# Editing a minibinder against a Rieske protein

The target was a Rieske (2Fe-2S) protein from Cellvibrionaceae, possibly a single domain of it.

Target sequence: MFHPLEKLHLLHEGYKRAFKVGHLHLLLIQSEGRTFLIENRCPHMDSPLGNGSVRQDIIRCPKHGIEFNLLTGKGSAPGCLAPLKIFTPAYEGNLIGIVL

Starting minibinder: NAAVERFLKMFIAEMIRLGRKAGFSDKEIREKYEDDAKVVMLEEKIGDDEEKMREVIKRLAPHYLEQFKQMAARRRAANQ

This is the structural model for those sequences.
């Protein structure tokens, strides 16, 4: 089922907003010409990522500075056992969202 | 009105260029995106500003290209 999150024309460079769909906490990011949809939860300590800095394909967790690849979810810290959950954005007309 | 018609033609032409690359017919594209073009023009407050029409279409094109790629990939997966 398609769950809309945002209108495409509002995804200007630097867009970063949190959403909740059921029990999922999501972060939608537009950075350097790319769109990312991730779980808004750092796998290391479950802290939110909404205040994290984004550059290229990397998000930096604001709590401990652990970096995650936005394409693969792979983290940079040796103690990180689980990758960041990455979702493929779904599109319907002028809307971007998620299919659950 | 003439500005609306101009933007609609420009927007749909770009969607056709992107959608054809992914294997979609012109008819499918026109039917799917005509209302989107009207909404974009209204919400971006484009008016009769041809430079702004081009800027908006250029900014949106990568998102629609990704959309066409996903639609094509889903169609291929469904045929397997």
């Amino acid at each position: 089922m398609f769950h809309p999150l945002e209108k495409l024309h509002l995804l200007h460079e630097g867009y970063k907003r949190a959403f909740k769909v059921g029990h999922l906490h999501l972060l939608l990011i537009q950075s350097e010409g790319r769109t990312f949809l991730i779980e808004n939860r750092c796998p290391h300590m479950d802290s939110p990522l909404g205040n994290g800095s984004v550059r290229q394909d990397i998000i930096r967790c604001p709590k401990h500075g652990i970096e995650f690849n936005l394409l693969t979810g792979k983290g940079s810290a040796p103690g990180c056992l689980a990758p960041l959950k990455i979702f493929t954005p779904a599109y319907e007309g002028n809307l971007i969202g998620i299919v659950l | 009105n003439a500005a609306v018609e101009r933007f609609l033609k420009m927007f749909i032409a770009e969607m056709i260029r992107l959608g054809r690359k992914a294997g979609f017919s012109d008819k499918e594209i026109r039917e799917k995106y005509e209302d989107d073009a009207k909404v974009v023009m209204l919400e971006e407050k484009i008016g009769d500003d041809e430079e702004k029409m081009r800027e908006v279409i250029k900014r949106l094109a990568p998102h629609y290209l990704e959309q066409f790629k996903q639609m094509a990939a889903r169609r291929r997966a469904a045929n397997q």

All structures and binding outcomes here were predicted by computer rather than measured.

## H63G

H63G, in the binder's third helix, was predicted to be harmful compared with the starting design, which served as the reference. The histidine had rested against the target's L8 and L11. Glycine has no side chain to cover these leucines and tends to loosen helices, which may explain why the design could not be placed reliably.

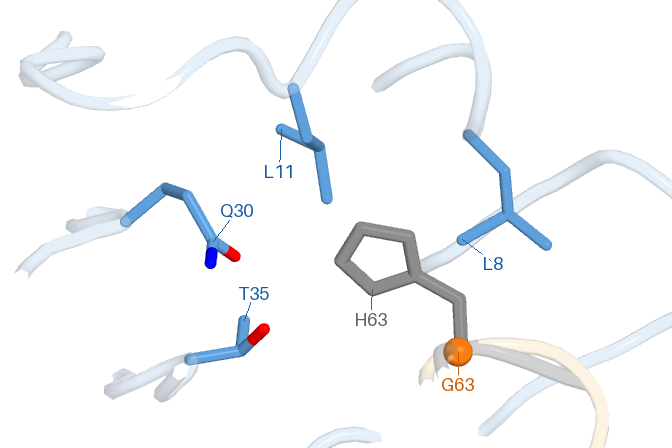
H63G overlaid on the reference pose near target L8, L11, Q30 and T35, with the old side chain gray, the new residue orange and target residues blue. Only one of the repeated predictions is pictured each time, with dashes for its possible hydrogen bonds; some don't hold up in repeat predictions, and the text doesn't count them.

## R59S

Predicted affinity fell with R59S, also in helix 3. The arginine had hydrogen-bonded to the backbone of target H9 and lain against H12. Serine is probably too short to do either, though its contacts were left uncertain.

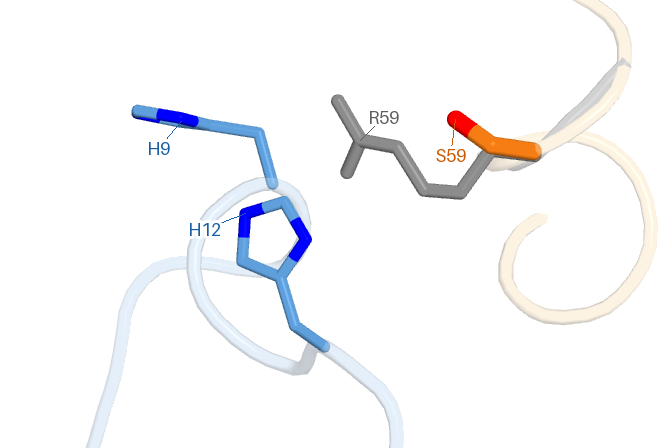
R59S overlaid on the reference pose, with target H9 and H12.

## D36E

The predicted effect of D36E, in helix 2, was negative. The aspartate had touched target G93 and hydrogen-bonded to the backbone of N94. Glutamate keeps the charge but carries it farther out, perhaps a poor fit for this loop. No dependable pose emerged to check that idea.

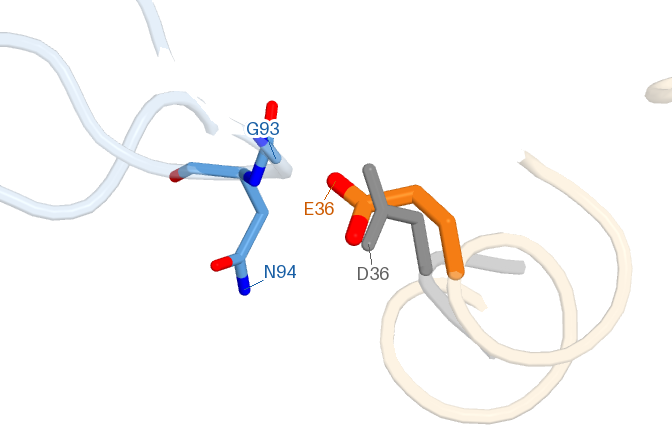
D36E beside target G93 and N94.

## Q67Y

Q67Y, in helix 3, was expected to reduce affinity. The glutamine had leaned on target Y91 while hydrogen-bonding to the backbone of G93. A rigid aromatic ring may be unable to reproduce both interactions, and the design's position on the target was unresolved.

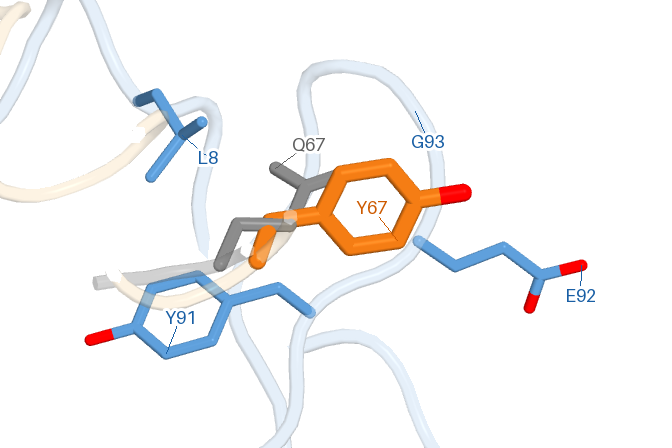
Q67Y with target L8, Y91, E92 and G93.

## E66F

With E66F, predicted affinity dropped. The helix 3 glutamate had lain against target Y91, and although phenylalanine can stack with tyrosine, no trustworthy arrangement was found. The position may suit a flexible, polar side chain, but the contacts did not establish this.

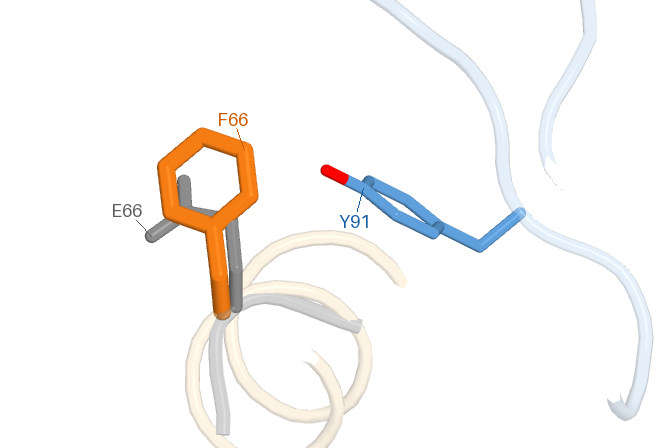
E66F overlaid on the reference pose beside target Y91.

## L60G

L60G was predicted to be harmful. From helix 3, the leucine had nestled against the target's L8 and H9. Glycine presumably removed that hydrophobic contact, and the binding mode became uncertain.

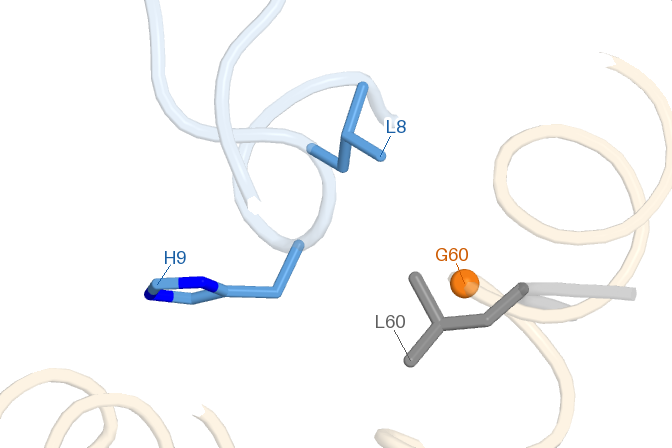
L60G opposite target L8 and H9.

## E44N

For E44N, in helix 2, the predicted effect was negative. The glutamate had both touched and hydrogen-bonded to target H9. Asparagine is shorter and uncharged, and with no reliable pose, this design alone could not show which difference mattered.

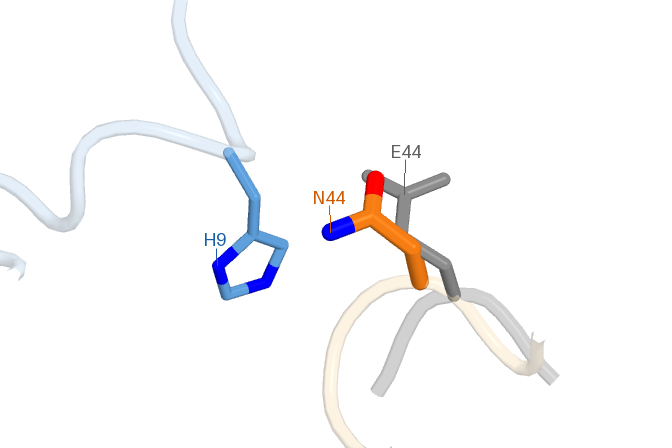
E44N next to target H9.

## L60A

L60A was expected to lower affinity. Alanine suits helices well, yet like glycine it left the binder without a clear placement. Together, the two edits suggested that leucine's bulk against target L8 and H9 mattered, beyond its support for the helix.

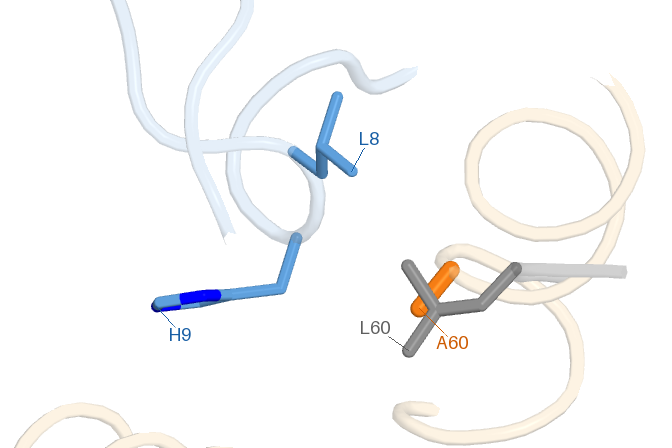
L60A facing target L8 and H9.

## V39H

Predicted affinity declined with V39H, in helix 2. The valine had only grazed target N94, and the histidine's contacts could not be determined. So marginal an original contact did little to explain the loss.

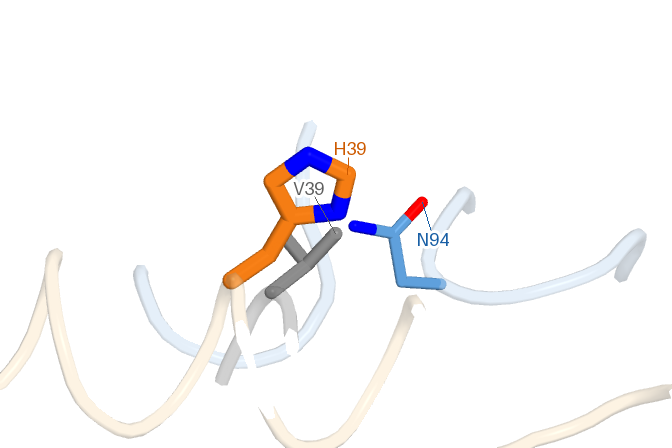
V39H near target N94.

## H63N

The edit H63N was predicted to be harmful. Asparagine retains some of histidine's hydrogen-bonding ability, but the design had no convincing pose. With the glycine result, this suggested that the target's L8 and L11 favored the broader surface of the ring.

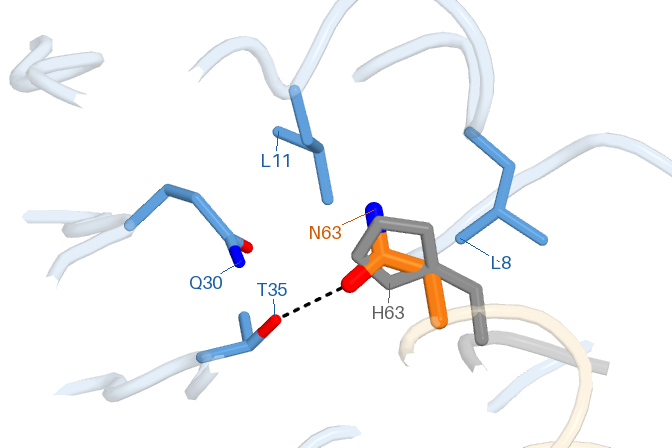
H63N with target L8, L11, Q30 and T35.

## Q67P

Q67P had a negative predicted effect. Proline lacks the side-chain amide that had reached the backbone of target G93, and it probably also distorted helix 3. As with tyrosine here, the binder's placement was in doubt, so the lost contacts with Y91 and G93 could only be inferred.

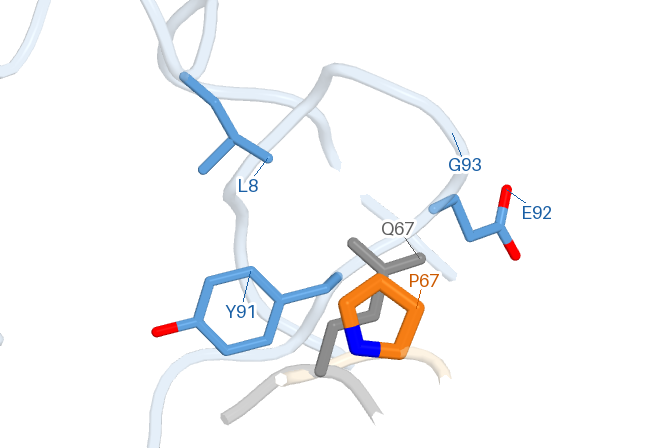
Q67P near target L8, Y91, E92 and G93.

## E44D

Predicted affinity rose with E44D, and this design became the reference. Aspartate stayed in contact with target H9 but lacked the glutamate's hydrogen bond, so that bond was apparently dispensable. Because the similarly sized asparagine had fared poorly, negative charge beside the histidine seemed to matter. The contacts did not explain why the shorter acid did better than the longer one.

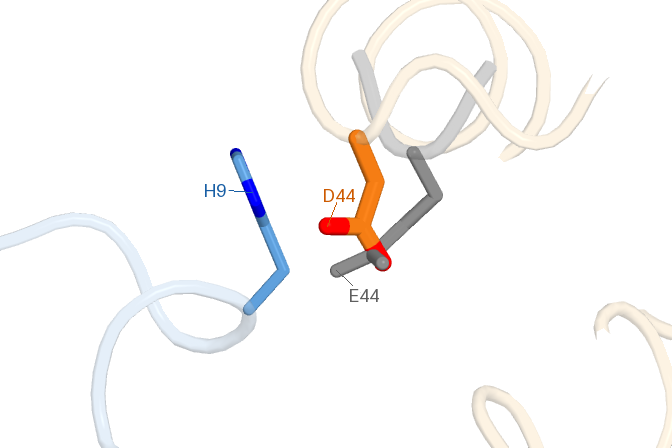
E44D next to target H9.

## E43K

E43K, made on the reference carrying D44, was expected to reduce affinity sharply. The helix 2 glutamate had sat against target K7 and H9, forming a salt bridge with the first and a hydrogen bond with the second. Reversing its charge likely turned attraction to K7 into repulsion, and no reliable complex was obtained.

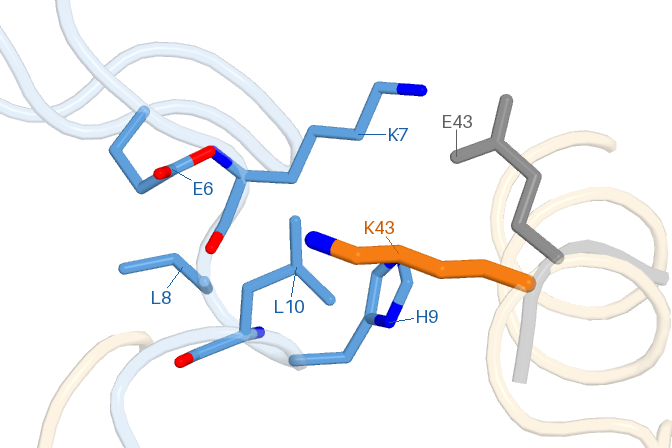
E43K overlaid on the reference pose, with target E6, K7, L8, H9 and L10.

## K32I

The predicted effect of K32I, in helix 2, was strongly negative. The lysine had made no consistent contact with the target, and the edited design could not be positioned with certainty, so contacts offered no explanation. An effect on the binder's own fold or on longer-range electrostatics was possible.

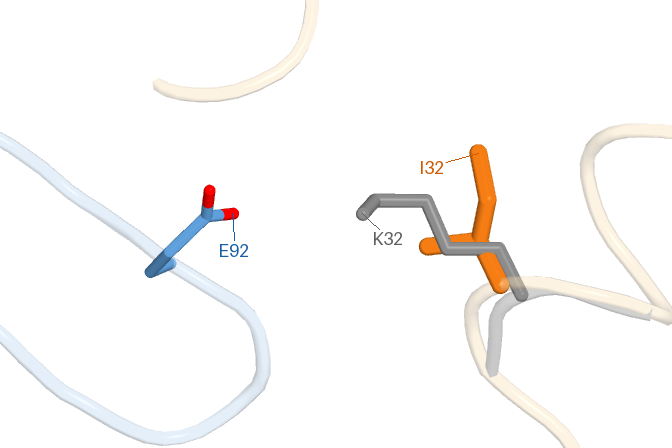
K32I shown with target E92.

## V40Y

V40Y, in helix 2, was predicted to be helpful. The valine had made no lasting contact with the target, whereas tyrosine reached both H9 and N94. Its larger side chain plausibly filled unused space between the target's short helix and its loop. The binder's D36 lost its contact with target G93, but the net prediction was still a gain, and the design with Y40 and D44 became the reference.

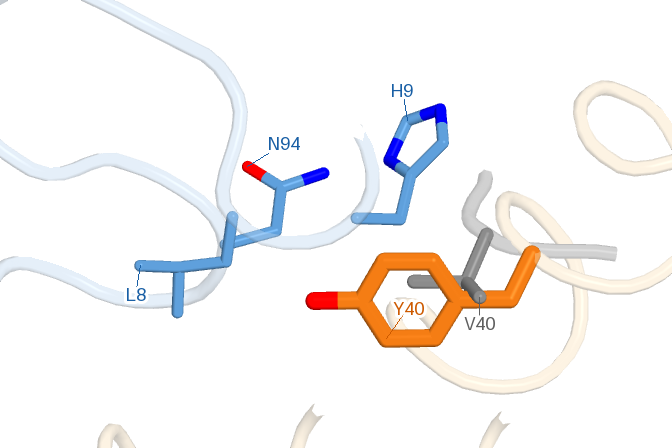
V40Y among target L8, H9 and N94.

## D36Y

D36Y was expected to enhance affinity greatly, and it was kept in the new reference. The aspartate had touched target N94 and hydrogen-bonded to its backbone. Tyrosine gave up that bond but lay against both G93 and N94. Glycine leaves its backbone exposed, so a flat ring may cover this loop better than an acid does. That would also fit the poor result for glutamate, although D36E had been tested without Y40 and D44.

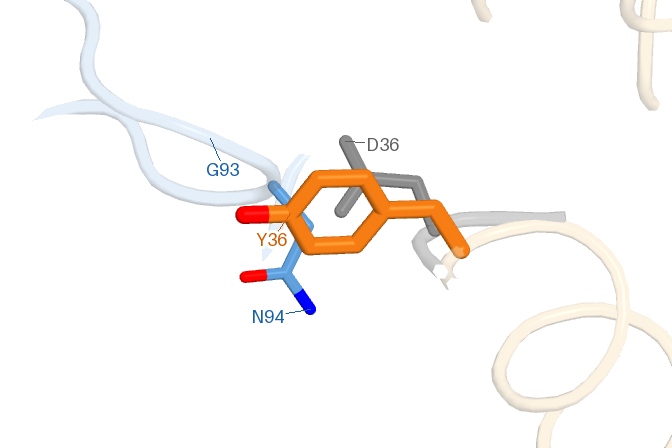
D36Y beside target G93 and N94.

## The resulting design

The best design overall combined E44D, V40Y and D36Y, all in helix 2. Its predicted affinity was far above that of the starting design, and its interface was modelled with confidence.

Final sequence: NAAVERFLKMFIAEMIRLGRKAGFSDKEIREKYEDYAKVYMLEDKIGDDEEKMREVIKRLAPHYLEQFKQMAARRRAANQ

Helix 3 was unedited, yet its contacts had broadened. The binder's H63 also touched target T35 and Y91, hydrogen-bonding to the latter. Binder Y64 gained a hydrogen bond to the backbone of target G93, and binder Q67 reached target E92. These shifts could not be credited to any single edit.

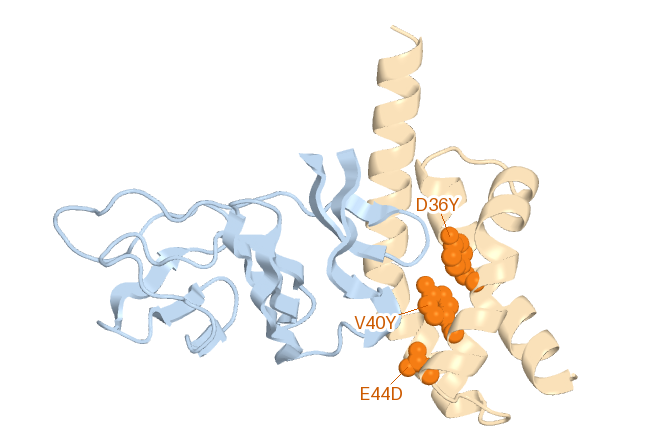
The whole final complex, with the target pale blue, the binder pale orange and the side chains that differ from the start as orange spheres.

## What the predictions favored against this target

Around the target's K7 and H9, the predictions favored acidic binder residues: glutamate at 43 for the salt bridge and hydrogen bond, and aspartate at 44. They also favored tyrosines at binder positions 36 and 40, the first covering target G93 and N94 and the second spanning H9 and N94.

Along the target's L8 to H12, they favored substantial side chains on helix 3: a long arginine at 59 to reach the H9 backbone, a hydrophobic leucine at 60 and a histidine ring at 63. Beside target Y91, the binder's flexible, polar E66 and Q67 were preferred to the replacements tried. Binder Y64 and Q70 also belonged to the interface, with Q70 hydrogen-bonding to the backbones of target P89 and Y91, but neither was varied.

The predictions argued most strongly against lysine at binder position 43 and, for unclear reasons, isoleucine at 32. They also disfavored shrinking 59, 60 or 63, neutralizing 44, and introducing glutamate at 36, histidine at 39, phenylalanine at 66, or tyrosine or proline at 67. Aromatic bulk thus had a positive predicted effect only at particular sites, where helix 2 faced the target's H9, G93 and N94.